The starting design is a 67-residue minibinder of three helices, modelled against a protein called inhibitor of host transcription.

Target sequence: MFIETKYTNMRVQIMNAQTMTNEQIAKLFDMKLSSNGFQAIDKKGRGHFLTDLRQRVMKAEKTKAKATKTRKVREEQEPSVSAEDLLHELQSESSDYWFIRDTQPGMDSLTHGLNVYVSAGKPDHHRLIVRSNQLSMKEIDRELGYLNPRKQEEGHHRAKTTVFFSNKTAKEIVEIVEKLKELS

Starting binder sequence: SVPERFERLLDRIERELRAVAGDRERLRAAEARGWREFRAFVEENGLDEEEAEEGLELRIIDAVDDN

Here is the predicted structure of the unmutated complex.
Amino acid sequence: MFIETKYTNMRVQIMNAQTMTNEQIAKLFDMKLSSNGFQAIDKKGRGHFLTDLRQRVMKAEKTKAKATKTRKVREEQEPSVSAEDLLHELQSESSDYWFIRDTQPGMDSLTHGLNVYVSAGKPDHHRLIVRSNQLSMKEIDRELGYLNPRKQEEGHHRAKTTVFFSNKTAKEIVEIVEKLKELS
Amino acid sequence: SVPERFERLLDRIERELRAVAGDRERLRAAEARGWREFRAFVEENGLDEEEAEEGLELRIIDAVDDN
Repeated sequence: MFIETKYTNMRVQIMNAQTMTNEQIAKLFDMKLSSNGFQAIDKKGRGHFLTDLRQRVMKAEKTKAKATKTRKVREEQEPSVSAEDLLHELQSESSDYWFIRDTQPGMDSLTHGLNVYVSAGKPDHHRLIVRSNQLSMKEIDRELGYLNPRKQEEGHHRAKTTVFFSNKTAKEIVEIVEKLKELS
Repeated sequence: SVPERFERLLDRIERELRAVAGDRERLRAAEARGWREFRAFVEENGLDEEEAEEGLELRIIDAVDDN
């Protein structure tokens, strides 16, 4: 079962800080917990609220992630695959008709009620987006939950379910679409 | 606030895409410009790129599908 989408990326960014115990937080700042557990006491005996210290850790983690990402972009970045190259890869793995949907590869299956969009990323790290007018998220989770599908939070006016699968190869994308067709 | 500015950025990108949806060359240019502005915003504000990208991708899909 995929965890709430509104917290998925925030959970990854702040998971260390939010999952740390108050004692672990205090230890990061070379402090000791007060007897009531709501403060950390520094070497000069001054009290600091643990909620404030935890917020500082979360902010520092966010700044560090940004700095690391910036350095990665400058030093080593694989370019994203073109939509046309990805289309070729998808078509080579699939008997369905794939086409460029304006700027992204995609396919439609009216029989199975699927509209499929693929966002090209780095090689072998693409994002699959599927709109289904037949499948519920429960059905998708039951059969494909091991792939960590991410649901759009609210219902969508044009589809019963909109779901994302990240970091997939073209072959994996075609396989996922085939499984979704089998379930439809 | 950052969430509000992000939503306004996505709203503007979507509006620009919809304005040129019937012209493939202009649509590709608008999308490229939108992605560039989006990546700059994400980097400047330290947002998680994967979740933020999903938001923009839905806007692109909606702009195309509504036409």

Binder helix 3 lies across the target's strands. Its Leu58 and Ile61 cover nonpolar surface on target Phe164, Tyr117 and Ile129, while its acidic side chains pair with target Arg127, Arg131, Arg150 and Arg158. Helix 2 reaches the target loop carrying Asp102 and Thr103. All structures and binding effects here are computed rather than measured, and they may be mistaken.

## Mutant 1: E44Y + I61F

Binder Glu44, in helix 2, has no lasting target contact, whereas Ile61 packs against target Tyr117 and Ile129. The mutant underperforms the starting design in silico and is set aside. No reliable binding pose emerges. Phenylalanine may be too bulky for the isoleucine's site, although the two mutations cannot be separated.

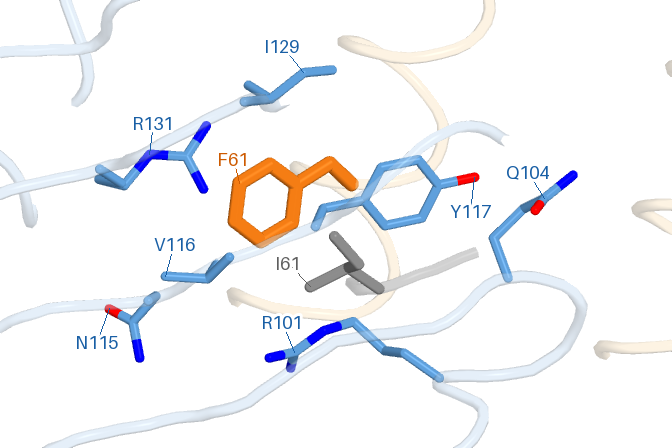
I61F near target Tyr117 and Ile129, with the old side chain in gray, the new one in orange and target residues in blue. Each close-up shows one of several predicted models, with close polar atoms joined by dashes; the text follows the consensus of the predictions, so the two can differ.

## Mutant 2: E44Q + E54R

Binder Glu44 changes along with Glu54, which rests on target Phe164 and forms a salt bridge with Arg150. In silico, this pair also underperforms and is dropped. The model cannot place the binder with confidence. The lost salt bridge could contribute, but so could the change at position 44.

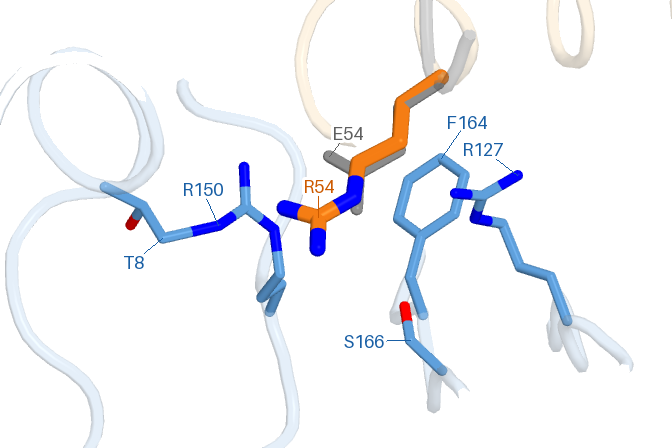
E54R with target Arg127, Arg150 and Phe164.

## Mutant 3: E43A

Binder Glu43, in helix 2, makes no regular contact with the target. The computed result is essentially unchanged, so the starting design remains the working design. Ala43 packs against target Lys69 in a shifted pose, apparently to little benefit.

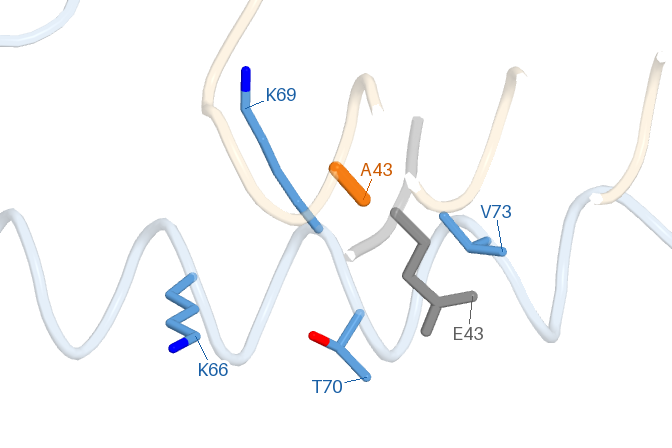
E43A with target Lys66, Lys69 and Thr70.

## Mutant 4: L47A + D62H

Binder Leu47 sits in a loop without a steady target partner. Asp62, in helix 3, forms salt bridges with target Arg131 and Arg158 and hydrogen-bonds to His156. The mutant underperforms in silico and is discarded. Its pose is uncertain. Histidine removes a negative charge beside arginines, a plausible cost, though shortening Leu47 might also disturb the binder's fold.

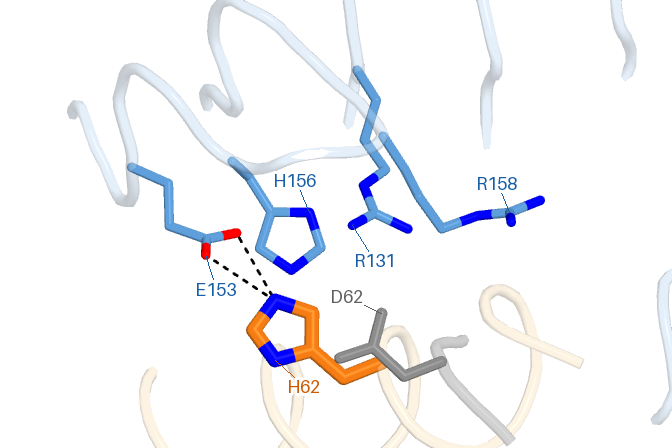
D62H with target Arg131, His156 and Arg158.

## Mutant 5: E31S + E57D

Binder Glu31 packs against and hydrogen-bonds to target Thr103, while Glu57 engages Ser119 and Arg127. This mutant outperforms the starting design in silico and becomes the working design. The pose shifts, and Ser31 only grazes Thr103. Asp57 keeps the Ser119 hydrogen bond and Arg127 salt bridge, adding a hydrogen bond to Gln104 and packing on Ile129. The shorter acid may let helix 3 sit more snugly, but either mutation could account for the gain.

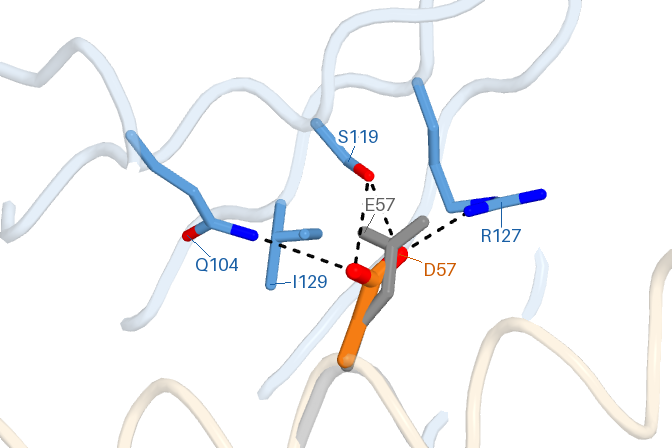
E57D with target Gln104, Ser119, Arg127 and Ile129.

## Mutant 6: E25Y + D65M

Binder Glu25 has no consistent target contact, while Asp65, near the end of helix 3, lies against target Tyr117 and hydrogen-bonds to it. The pair underperforms the working design by a wide margin in silico and is not kept. No dependable pose is found. Methionine is a poor hydrogen-bond acceptor, which offers a likely explanation without clearing Tyr25.

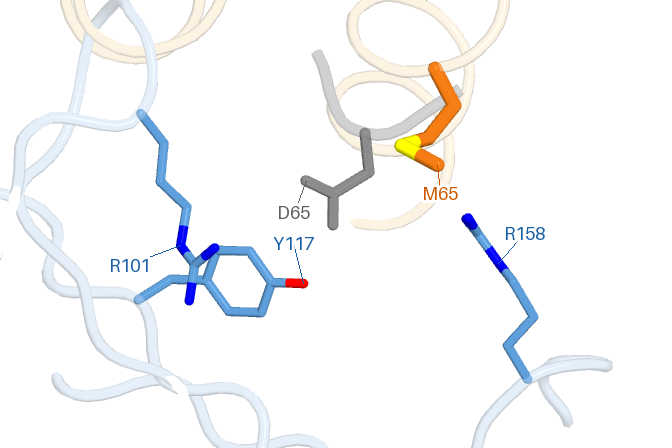
D65M with target Arg101, Tyr117 and Arg158.

## Mutant 7: R36G

Binder Arg36, in helix 2, does not steadily touch the target. The mutant is level with the working design in silico and is not adopted. The pose moves, but Gly36 likewise finds no partner, suggesting that the arginine is dispensable.

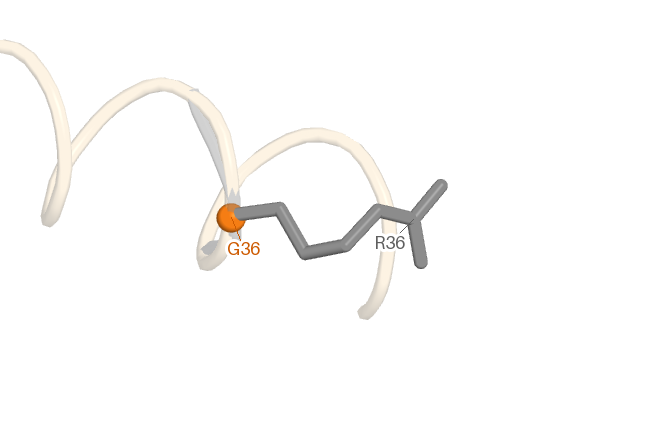
R36G, with no target residue close enough to be drawn.

## Mutant 8: R39Y

Binder Arg39 is another helix 2 residue without a stable target contact. Tyrosine here outperforms it in silico and is carried forward. In the shifted pose, Tyr39 just brushes target Arg127, and binder Glu53 gains packing against that same arginine. Removing a positive charge near Arg127 may help, since the ring's own contact is slight.

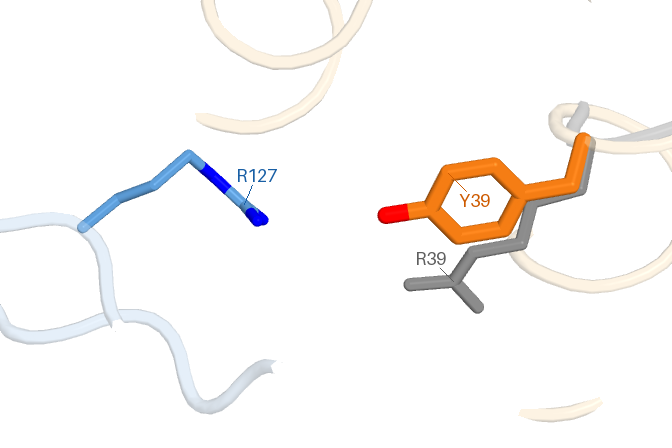
R39Y with target Arg127.

## Mutant 9: E54Y

Binder Glu54 packs against target Arg150 and Phe164 and pairs with the arginine's charge. In silico, the mutant outperforms the working design and replaces it. Tyr54 gives up the salt bridge, retains the packing and hydrogen-bonds to target Ser166. A larger side chain with a polar tip probably suits this partly nonpolar surface.

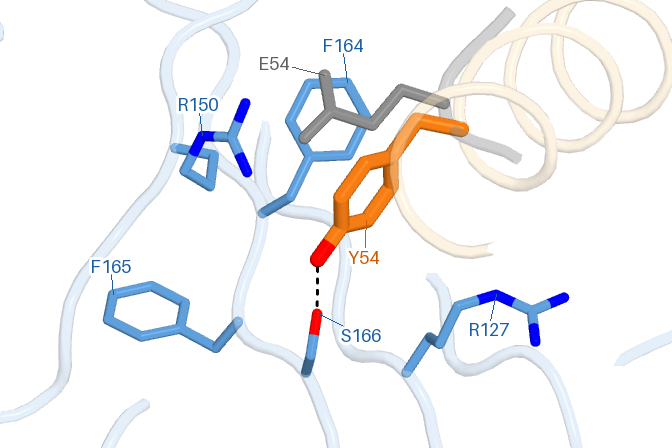
E54Y with target Arg150, Phe164 and Ser166.

## Mutant 10: L10H

Binder Leu10 lies in helix 1 and has no persistent target contact. The mutant underperforms in silico, so leucine stays. His10 makes no steady contact either, though the pose shifts. The interface does not explain the loss, which may arise from poorer packing within the binder.

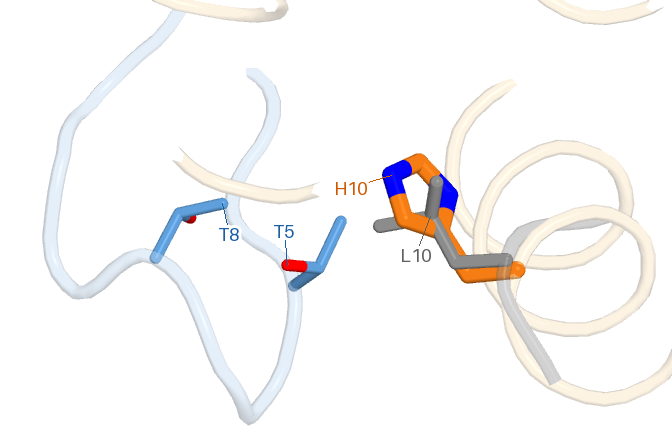
L10H with target Thr5 and Thr8.

## Mutant 11: Y54E + D65E

Binder Tyr54 contacts target Arg150, Phe164 and Ser166, and Asp65 contacts Tyr117. Together the mutations underperform in silico, and neither is retained. In a shifted pose, Glu54 recovers the Arg150 salt bridge but loses the Ser166 bond. Glu65 keeps Tyr117 and adds salt bridges to Arg131 and Arg158. Extra ion pairs thus do not guarantee better predicted binding. Reversing the gain of mutant 9 may explain the result, leaving the effect of Glu65 unknown.

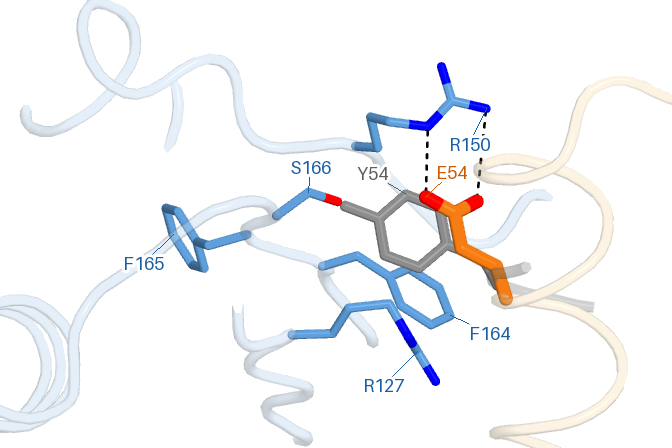
Y54E with target Arg150, Phe164 and Ser166.

## Mutant 12: D48W + E51Y

Binder Asp48, in a loop, lightly touches target Val12. Glu51, in helix 3, packs against Met10 and forms a salt bridge with Arg150. The mutant underperforms severely in silico and is abandoned. The binder no longer settles into a credible pose. The large rings may crowd this edge of the site, and both replace acids that could complement its positive charge.

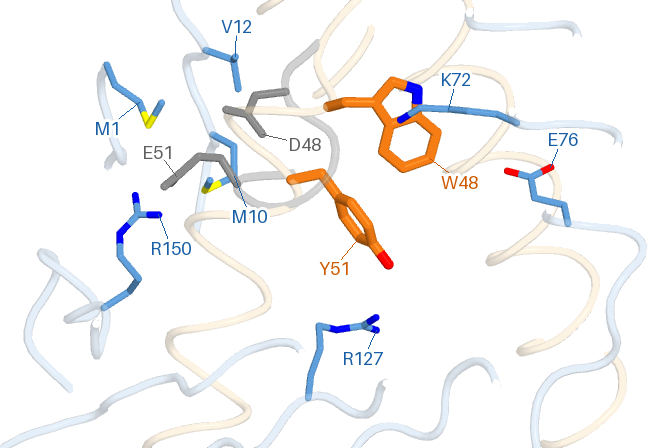
D48W and E51Y with target Met10, Val12 and Arg150.

## Mutant 13: L9F + R36A

Neither binder Leu9, in helix 1, nor Arg36 has a steady target partner. The combination outperforms the working design in silico and takes its place. The new residues also lack such partners, but the pose shifts. Binder Arg24 gains a hydrogen bond to the backbone of target Ile100, Glu43 pairs with Arg71, and Tyr54 packs against Arg127. The benefit appears indirect, perhaps through adjusted helix packing, and cannot be assigned to one mutation.

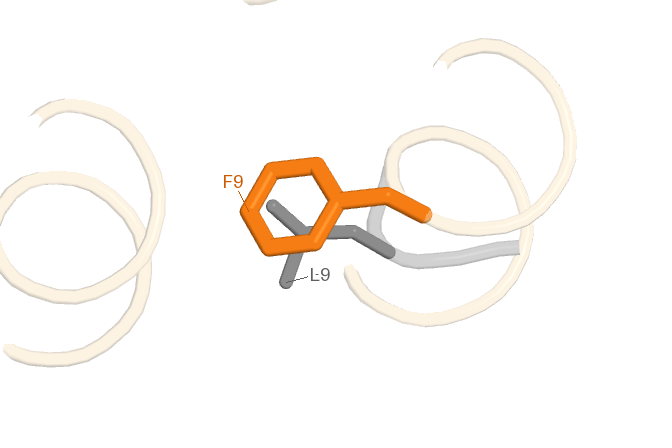
L9F, with no target residue close enough to be drawn.

## Mutant 14: D62F

Binder Asp62 now forms its salt bridge with target Arg131. Phenylalanine underperforms it in silico and is rejected. Phe62 packs against His156 instead, and the pose shifts. Binder Asp65 approaches the like charge of target Asp102, while Arg24 and Arg28 lose bonds to the Ile100 and Asp102 region. The acid at position 62 probably helps hold the whole binder in register.

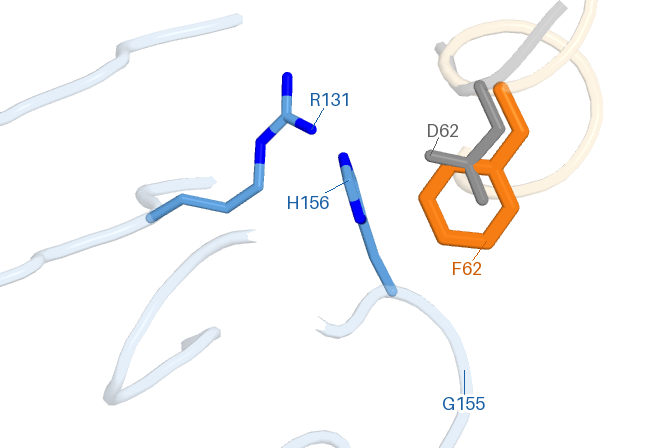
D62F with target Arg131 and His156.

## Mutant 15: I61E

Binder Ile61 packs against target Tyr117 and Ile129. The mutant underperforms drastically in silico, and isoleucine is retained. No convincing pose remains. Burying a carboxylate against this nonpolar patch likely costs more in lost hydration than nearby arginines can repay.

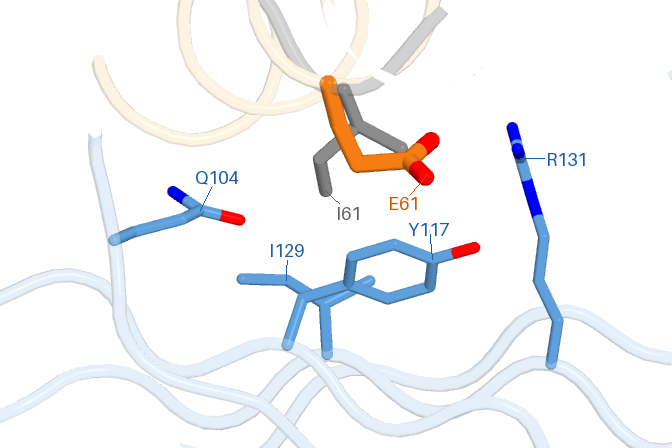
I61E with target Tyr117, Ile129 and Arg131.

## Mutant 16: D65T

Binder Asp65 packs against and hydrogen-bonds to target Tyr117. In silico, threonine underperforms by a large margin and is not taken up. Thr65 scarcely reaches Tyr117 or Arg101, and binder Arg24 and Arg28 lose contacts around target Asp102. Together with mutant 6, this suggests that Tyr117 is best served by a carboxylate.

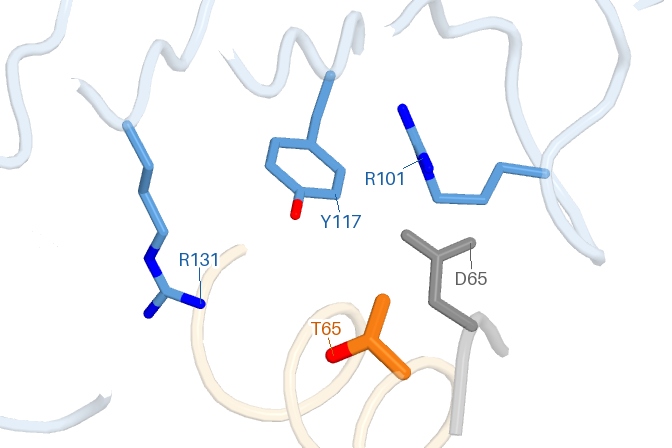
D65T with target Arg101, Tyr117 and Arg131.

## Mutant 17: Y54R

Binder Tyr54 now packs against target Arg127, Ile129, Phe164 and Ser166 and hydrogen-bonds to the backbone of Phe165 and Ser166. The mutant performs comparably in silico, and the working design keeps tyrosine. Arg54 packs against Phe164 and Arg150 despite the latter's like charge, while binder Glu50 loses Ser166 and Glu51 loses its Arg150 salt bridge. The contacts do not explain the tie, though a large side chain covering Phe164 may be enough. Charge repulsion alone is therefore a doubtful explanation for mutant 2.

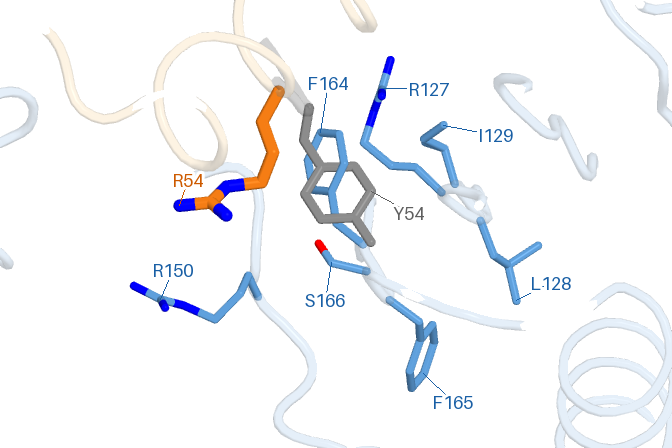
Y54R with target Arg127, Arg150, Phe164 and Ser166.

## Mutant 18: L27K + L58F

Binder Leu27 rests on target Asp102 and Thr103, and Leu58 on Gln152 and Phe164. This pair underperforms in silico and is left behind. Lys27 forms a salt bridge with Asp102, and Phe58 additionally reaches Ile129. However, the pose shifts, breaking the salt bridges from binder Arg24 to Asp102 and from Glu43 to Arg71. Lysine may compete with Arg24, or the ring may displace helix 3.

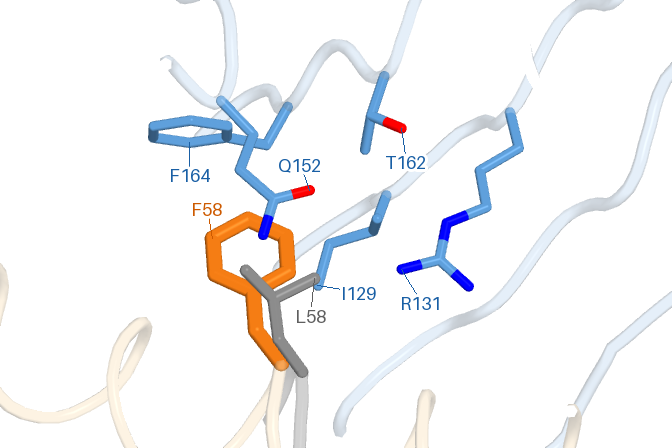
L58F with target Ile129, Gln152 and Phe164.

## The final design and what the target wants

The best design is mutant 13, which carries L9F + E31S + R36A + R39Y + E54Y + E57D. It far outperforms the starting design in silico, and its interface is predicted with confidence.

Final binder sequence: SVPERFERFLDRIERELRAVAGDRERLRAASARGWAEFYAFVEENGLDEEEAEYGLDLRIIDAVDDN

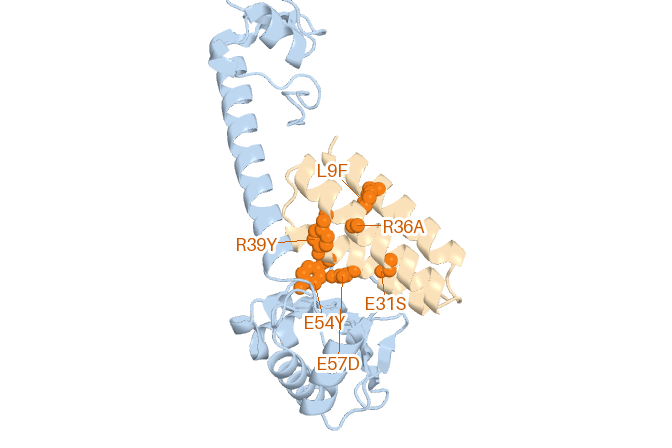
The final complex, with the target in pale blue, the binder in pale orange and side chains that differ from the start as orange spheres.

The predictions favor a helix 3 with a nonpolar center bordered by acids. Binder Ile61 covers target Tyr117 and Ile129, and Leu58 covers Gln152 and Phe164. Position 54 suits a large side chain over Phe164, with tyrosine preferred to glutamate and arginine about as good as tyrosine. Around them, binder Glu51 pairs with target Arg150, Glu53 and Asp57 with Arg127, and Asp62 with Arg131, while Asp65 hydrogen-bonds to Tyr117. On helix 2, Arg24, Leu27 and Arg28 hold the target's Asp102 loop, and Tyr39 is favored over arginine near Arg127.

The models argue most clearly against a charge at position 61, against giving up the acids at 62 and 65, and against histidine at 10. Aromatic rings at 48, 51, 58 and 61 also fare poorly, although each appears only alongside another mutation.